Ranking antibody variants against a HicB-like antitoxin

The target was a bacterial protein containing a HicB-like antitoxin domain, and the sequence used may cover just one domain of it. Its site combined beta strands, a neighbouring loop and a helical face.

Target sequence: MRYSVLLEPVNEPEFQGYYYAHIPTLDLTTHGQGIEGALAAAQELIEAWIGEKRARGETVPVEAKSLIAQVEVSDALLRP

The binder was an antibody Fv, starting as: VH: EVQLVESGGGLVQPGGSLRLSCAASGFSFILDNMNWVRQAPGKGLEWVGQIGLKAQSYTTHYAESVKGRFTISRDDSKNSLYLQMNSLKTEDTAVYYCARQIFTGSGSIDYWGQGTTVTVSS VL: DIVMTQTPLSLSVTPGQPASISCKSSQSLRGVVIRNPLNWVLQKPGQSPQRLIYEVSKRASGVPDRFSGSGSGTDFTLKISRVEAEDVGVYYCMQNGMRPTFGQGTKLEIK

This is the structural model for those sequences.
């Protein structure tokens, strides 16, 4: 079973190299050092979170088929 | 029902030490980052520090004003958060709150204990 | 650190009238992936803090709909459409990225 993870660099100076990790299907957010650290933290959080949900007899969302796409916008809209 | 109960506050002389505890119940303590936040008499809220999960190697972060003097730890088997305060100064006088930071959504601090009072005075 | 600046620091309001509190951050809180971590916290007299608004505009459980949050980037606002006596206390904005930081607080009083 796979869950998508969205990564965003932390922009706070004392956390150079840290990434936020967001799991949209479960609406969970964590972080870690480097991309690998953030993915490892996400995996462990997901596993612990699912374990707690199942221990309570609660349903766990599974990730539906997802597509990632990009749309182009005019660069002129981004100028100050 | 979520509960956070702080204890261990008291009167201590400058240069002294004190250990605060926070007992958690009613939620999955192992899934949440935990924070200490303090409030000096008549002043606003000041973040003291944070401890992460086992998955984050229990990494701690501290406000500059307490770095090197305060140590945060947690015991997941006891659902407990701790704050070891050393080399206390009069400016450390405050009510100390433990606060849960959930991982859902943006990861906000969503629950606060009732606080325990630390007074650092000669 | 991300510095959070609130205005006003004190507010005296006649019951039934609106109130507005501004919060500015020293850097953008906008996230593309991670939702904006701007929160409002209320501390009523003699009580511990409690979450009022999270993710800029979402009301915490049990918070009346007369409370609303708005804003983006560095500029955020908490509005109370009709102030009631139970609304007295100190309101803090807070961001909780990696290192949470608070505004100075706004004390709301009833005239």
């Amino acid at each position: 079973m796979r869950y998508s993870v969205l990564l965003e660099p932390v922009n706070e100076p004392e956390f150079q190299g840290y990434y936020y990790a967001h799991i949209p299907t479960l609406d969970l957010t964590t972080h870690g050092q480097g991309i690998e650290g953030a993915l490892a933290a996400a995996q462990e959080l997901i596993e612990a979170w699912i374990g707690e949900k199942r221990a309570r007899g609660e349903t766990v969302p599974v990730e539906a088929k997802s597509l990632i796409a990009q749309v182009e916008v005019s660069d002129a809209l981004l100028r100050p | 029902e979520v509960q956070l109960v702080e204890s261990g506050g008291g009167l201590v002389q400058p240069g002294g030490s004190l250990r605060l505890s926070c007992a958690a119940s009613g939620f999955s303590f192992i899934l949440d980052n935990m924070n200490w936040v303090r409030q000096a008499p008549g002043k606003g809220l000041e973040w003291v520090g944070q401890i992460g999960l086992k998955a984050q190697s229990y990494t701690t972060h501290y406000a500059e004003s307490v770095k090197g003097r305060f140590t945060i730890s947690r015991d997941d088997s006891k659902n407990s958060l701790y704050l070891q305060m050393n080399s206390l100064k009069t400016e450390d006088t405050a009510v100390y709150y433990c606060a849960r930071q959930i991982f859902t959504g943006s990861g906000s601090i969503d629950y606060w204990g009732q606080g325990t009072t630390v007074t650092v005075s000669s | 650190d991300i510095v959070m600046t609130q205005t006003p620091l004190s507010l005296s309001v006649t019951p039934g009238q609106p109130a507005s509190i501004s919060c500015k951050s020293s850097q953008s809180l906008r996230g593309v992936v991670i939702r904006n971590p701007l929160n409002w916290v209320l501390q009523k007299p003699g009580q511990s803090p409690q979450r009022l608004i999270y993710e800029v505009s979402k009301r915490a459980s049990g918070v009346p709909d007369r409370f609303s949050g708005s804003g983006s980037g560095t500029d955020f606002t908490l509005k109370i459409s009709r102030v009631e006596a139970e609304d007295v206390g100190v309101y803090y904005c807070m961001q909780n990225g990696m290192r949470p930081t608070f505004g100075q607080g706004t004390k709301l009083e009833i005239k």

Numbering is sequential along each chain. Binder residues are marked heavy or light, and all others belong to the target. The target's strands included Tyr20 and Asp27 to His31, its loop ran from Val10 to Phe15, and its helical face included Leu45, Trp49 and Glu52. Nothing was measured in a lab; all structures and outcomes were computed.

Step 1. Light P37R replaced a CDR-L1 proline that had no consistent contact with the target. With it in place, predicted binding was stronger than for the starting design, and the variant became the current lead. Light Arg37 grazed Tyr20, while light Arg35 lost its salt bridge to Asp27 and light Met98 stopped packing against Glu12. The longer reach or a freer backbone may have helped, but the contacts alone did not explain the gain.

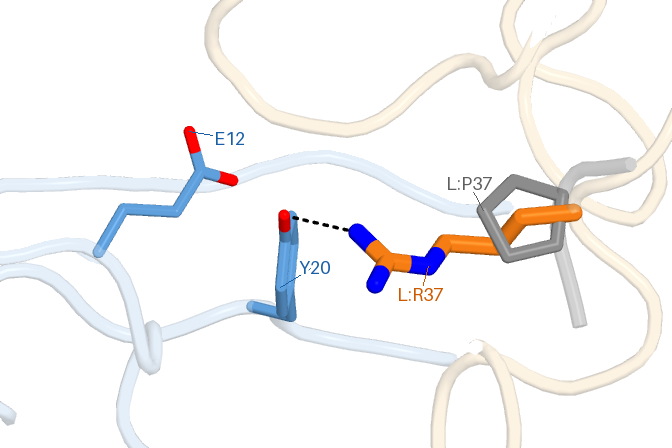
Light P37R near target Glu12 and Tyr20, with the old side chain in gray, the new one in orange and target residues in blue. Here and below, any dashes link polar atoms that lie close in one sampled model; the description keeps to bonds found in a majority of the models.

Step 2. Heavy L31H changed a CDR-H1 leucine that rested against Ala48. Introducing it left predicted affinity essentially unchanged, so leucine stayed. The histidine kept the Ala48 contact and added packing and a hydrogen bond with Glu52. That bond may only have repaid the cost of taking polar groups out of water.

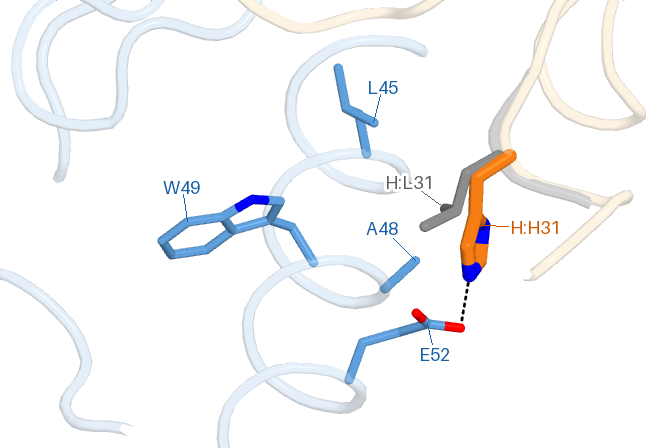
Heavy L31H beside target Leu45, Ala48, Trp49 and Glu52.

Step 3. Light G97V added a side chain to a CDR-L3 glycine that lightly brushed Glu12 and Tyr20. Computed against the current lead, the outcome was negative for binding, and glycine was retained. The valine packed against Tyr20 and hydrogen bonded to it through its own backbone, so the new contacts did not explain the loss. A branched residue may have strained a loop shape that glycine allowed.

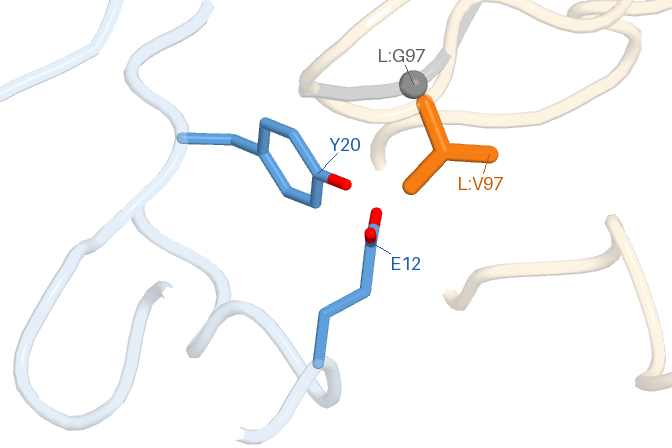
Light G97V beside target Glu12 and Tyr20.

Step 4. Heavy I30S and heavy Q56L came together. Heavy Ile30 in CDR-H1 had no lasting target contact, whereas heavy Gln56 in CDR-H2 hydrogen bonded to Thr30 and His31 and lay against the latter. Benchmarked against the current lead, the pair ranked about equally for predicted binding and was set aside. The serine made no regular contact, and the leucine packed against Ala41. Nonpolar contact may have offset the lost hydrogen bonds, though the two effects could not be separated.

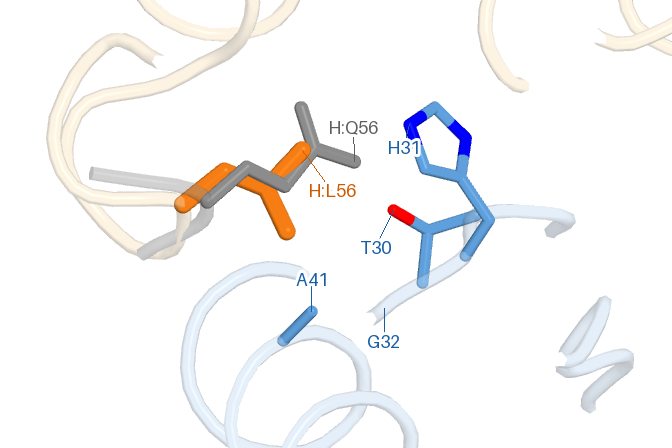
Heavy Q56L among target Thr30, His31, Gly32 and Ala41.

Step 5. Heavy T59F replaced a CDR-H2 threonine that just reached Tyr18. The modelled strength of the interaction was undisturbed, and the current lead stood. The new ring met both Phe15 and Tyr18, but this aromatic contact was perhaps too exposed to add much.

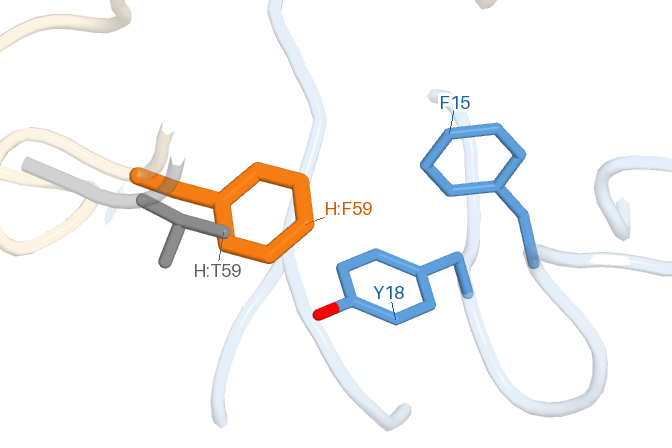
Heavy T59F next to target Phe15 and Tyr18.

Step 6. Light Q27M removed a CDR-L1 glutamine that hydrogen bonded to the backbone of Asn11. For this variant, predicted binding persisted at about the same strength, and glutamine was kept. Methionine leaned on Asn11 instead, apparently an even trade of a hydrogen bond for packing.

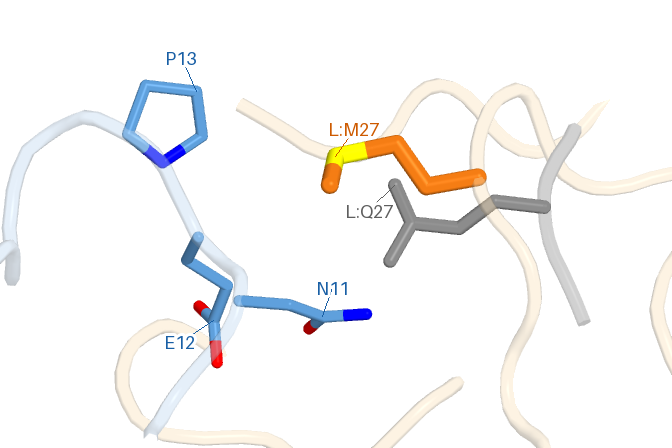
Light Q27M by target Asn11, Glu12 and Pro13.

Step 7. Heavy G107N altered a CDR-H3 glycine with no stable target contact. With asparagine in place, predicted binding was stronger than for the current lead, and the substitution was carried forward. Heavy Asn107 packed against Thr29 and hydrogen bonded to its backbone. CDR-H3 already paired with this strand through backbone bonds to Asp27 and Thr29, so the short amide probably extended that arrangement.

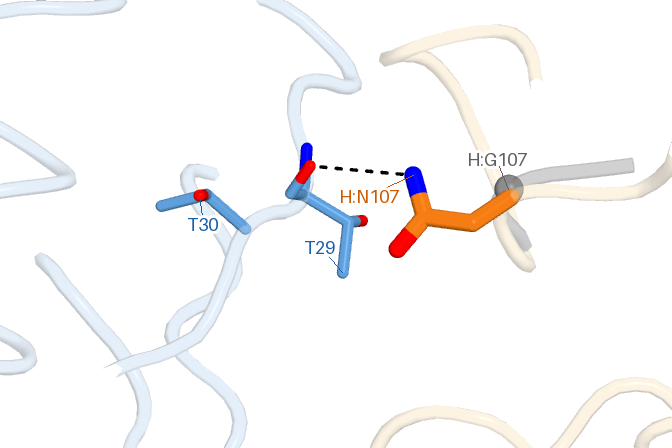
Heavy G107N alongside target Thr29 and Thr30.

Step 8. Heavy F103V shrank a CDR-H3 residue that lay against Leu28, Leu45 and Trp49 and paired backbone to backbone with Thr29. Introducing it increased predicted affinity, giving a new lead. Valine kept the Thr29 bond and the Leu45 contact. In CDR-H1, heavy Ser28 gained a hydrogen bond to Arg56, heavy Ile30 met Glu52 and heavy Leu31 met Trp49, although heavy Gln56 in CDR-H2 lost its bond to the His31 backbone. The smaller side chain may have let CDR-H1 settle closer to the helix.

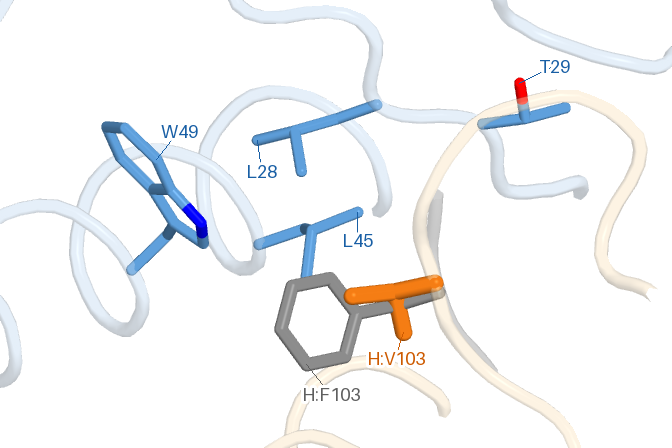
Heavy F103V among target Leu28, Thr29, Leu45 and Trp49.

Step 9. Light V32K changed a CDR-L1 valine whose backbone hydrogen bonded to Glu8. The computed outcome was flat for binding, so valine remained. Lysine made the same backbone bond and no salt bridge, suggesting that the main chain did the work here.

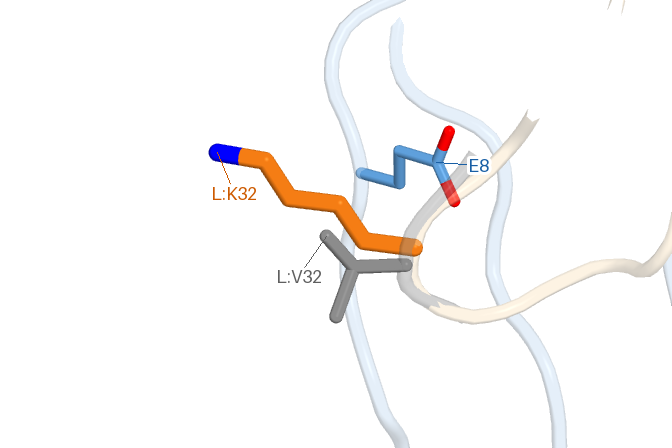
Light V32K near target Glu8.

Step 10. Heavy I30S returned on its own, now that the isoleucine touched Glu52. Benchmarked against the current lead, it ranked about equally for predicted binding and was not adopted. Serine gave up that contact, and light Ile34 lost its packing against Thr29. Neither contact appeared to be essential.

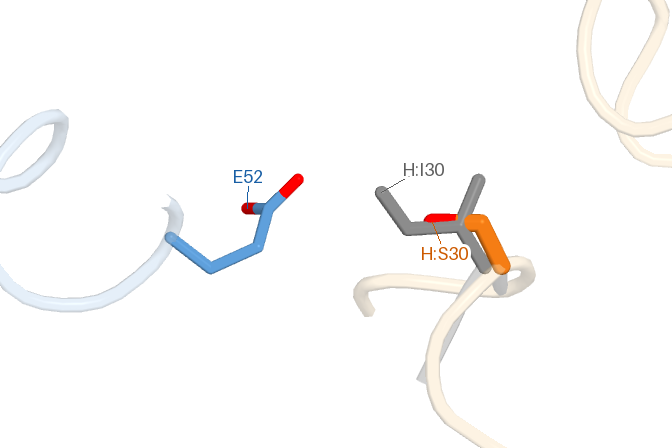
Heavy I30S near target Glu52.

Step 11. Heavy A55V enlarged a CDR-H2 alanine that sat against Glu44. The substitution neither reinforced nor undermined the modelled interaction, and alanine stayed. Valine touched the same glutamate, while light Ile2 lost contact with Glu12. The extra methyl groups seemingly found nothing more to cover.

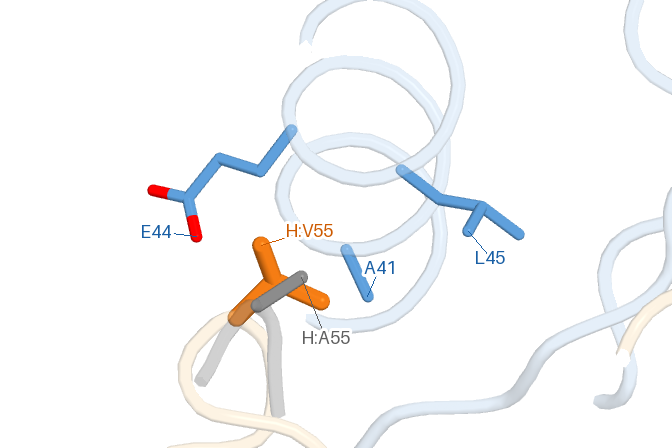
Heavy A55V beside target Ala41, Glu44 and Leu45.

Step 12. Heavy L53N and heavy Q56L were combined in CDR-H2, where heavy Leu53 skimmed Leu45 and heavy Gln56 hydrogen bonded to Thr30. For this variant, the predicted strength of binding grew, and both substitutions entered the current lead. Heavy Asn53 still only skimmed Leu45, heavy Leu56 packed against His31, and heavy Ala55 gained contact with Leu45. Light Met98 lost its backbone bond to Tyr20. CDR-H2 may have reseated more snugly, but neither substitution could take sole credit: heavy L53N was never tried alone, and heavy Q56L had been part of a neutral pair on an earlier lead.

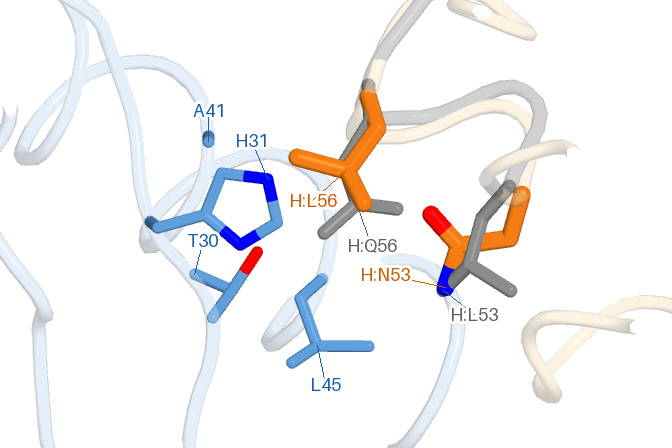
Heavy Q56L and heavy L53N with target Thr30, His31, Ala41 and Leu45.

Step 13. Light R99F replaced a CDR-L3 arginine that lay against Phe15 and bonded through its backbone to Glu12. Introducing it left expected affinity about unchanged, so arginine was retained. Phenylalanine kept the Phe15 contact without the hydrogen bond, and ring packing may have made up the difference.

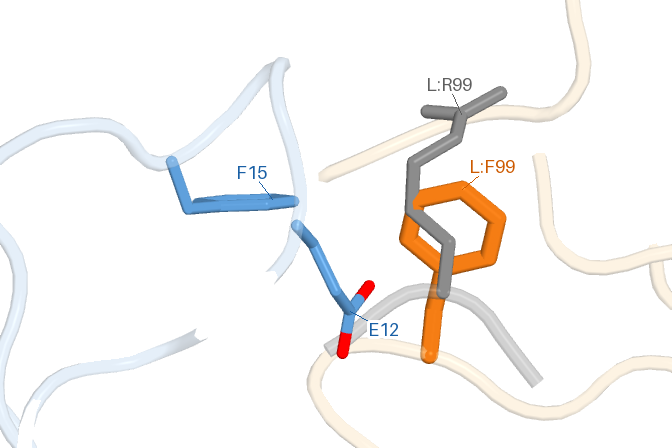
Light R99F next to target Glu12 and Phe15.

Step 14. Light V33I lengthened a CDR-L1 valine that touched Leu6 and His22 and bonded through its backbone to Glu8. Computed against the current lead, the result was flat for binding, and valine stayed. Isoleucine preserved those contacts and added packing against Leu7 and Glu8. Valine presumably already covered the useful part of this patch.

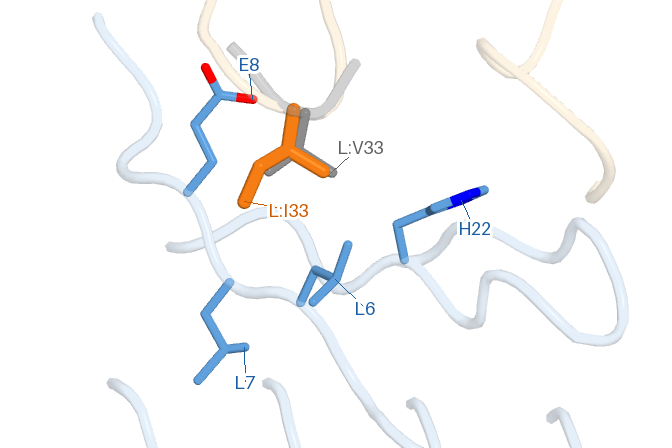
Light V33I among target Leu6, Leu7, Glu8 and His22.

Step 15. Heavy T104M changed a CDR-H3 threonine in marginal contact with Asp27 and Leu28. The variant ranked level with the current lead for predicted binding and was left behind. Methionine's contact was just as marginal, so its extra length probably went unused.

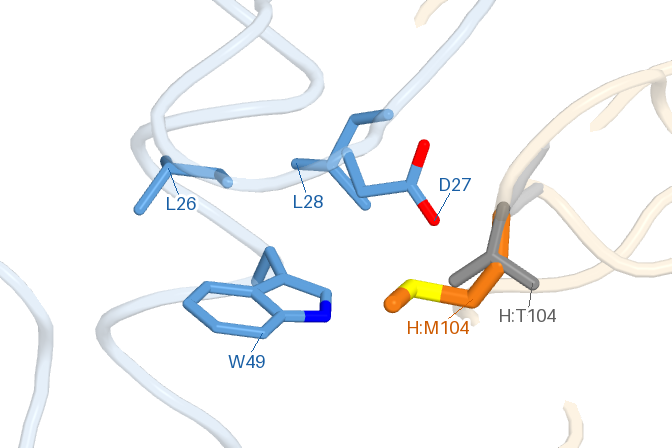
Heavy T104M near target Leu26, Asp27, Leu28 and Trp49.

Step 16. Heavy I109L swapped a CDR-H3 isoleucine that had no persistent target contact. The predicted strength of the interaction was undisturbed, and isoleucine remained. Leucine also stayed clear of the target, which likely explained the indifference, even though light Met98 regained its backbone bond to Tyr20.

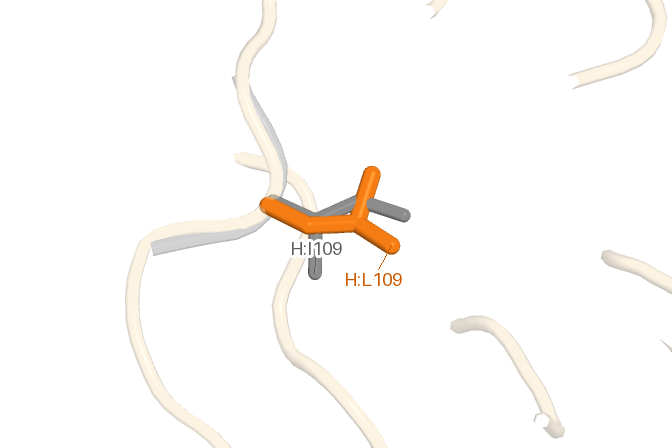
Heavy I109L, with no target residue near enough to be drawn.

The best design overall was the lead from step 12, carrying light P37R and heavy L53N, Q56L, F103V and G107N. It ranked far above the start for predicted binding, and its interface was modelled with confidence.

Final sequence: VH: EVQLVESGGGLVQPGGSLRLSCAASGFSFILDNMNWVRQAPGKGLEWVGQIGNKALSYTTHYAESVKGRFTISRDDSKNSLYLQMNSLKTEDTAVYYCARQIVTGSNSIDYWGQGTTVTVSS VL: DIVMTQTPLSLSVTPGQPASISCKSSQSLRGVVIRNRLNWVLQKPGQSPQRLIYEVSKRASGVPDRFSGSGSGTDFTLKISRVEAEDVGVYYCMQNGMRPTFGQGTKLEIK

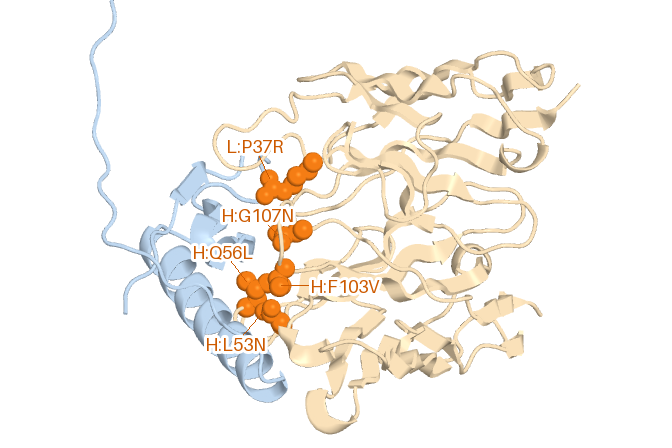
The whole final complex, with the target in pale blue, the binder in pale orange and side chains that differ from the start as orange spheres.

For this target, the predictions favored a CDR-H3 laid along the Asp27 to Thr29 strand, with backbone bonds from heavy Val103 and Gly105 and a short amide at heavy position 107. At heavy position 103, a compact hydrophobic side chain against Leu45 did better than an aromatic ring. The helical face took hydrogen bonds from heavy Ser28 and packing from heavy Leu31 and Ala55. A leucine against His31 at heavy position 56 was favored in combination with heavy Asn53.

On the light chain, the favored arrangement had the backbone of positions 32 to 34 bonding to Glu8, with aliphatic side chains against Leu6 and His22. Light Arg37 lay against Tyr20, and the long, flexible light Met98 spanned Val10, Glu12, Phe15, Tyr20 and His31. The predictions argued against valine in place of light Gly97, and against proline at light position 37 or phenylalanine at heavy position 103. Extra bulk at heavy positions 55, 59 and 104 or light position 33 brought no predicted benefit, even where it added contacts.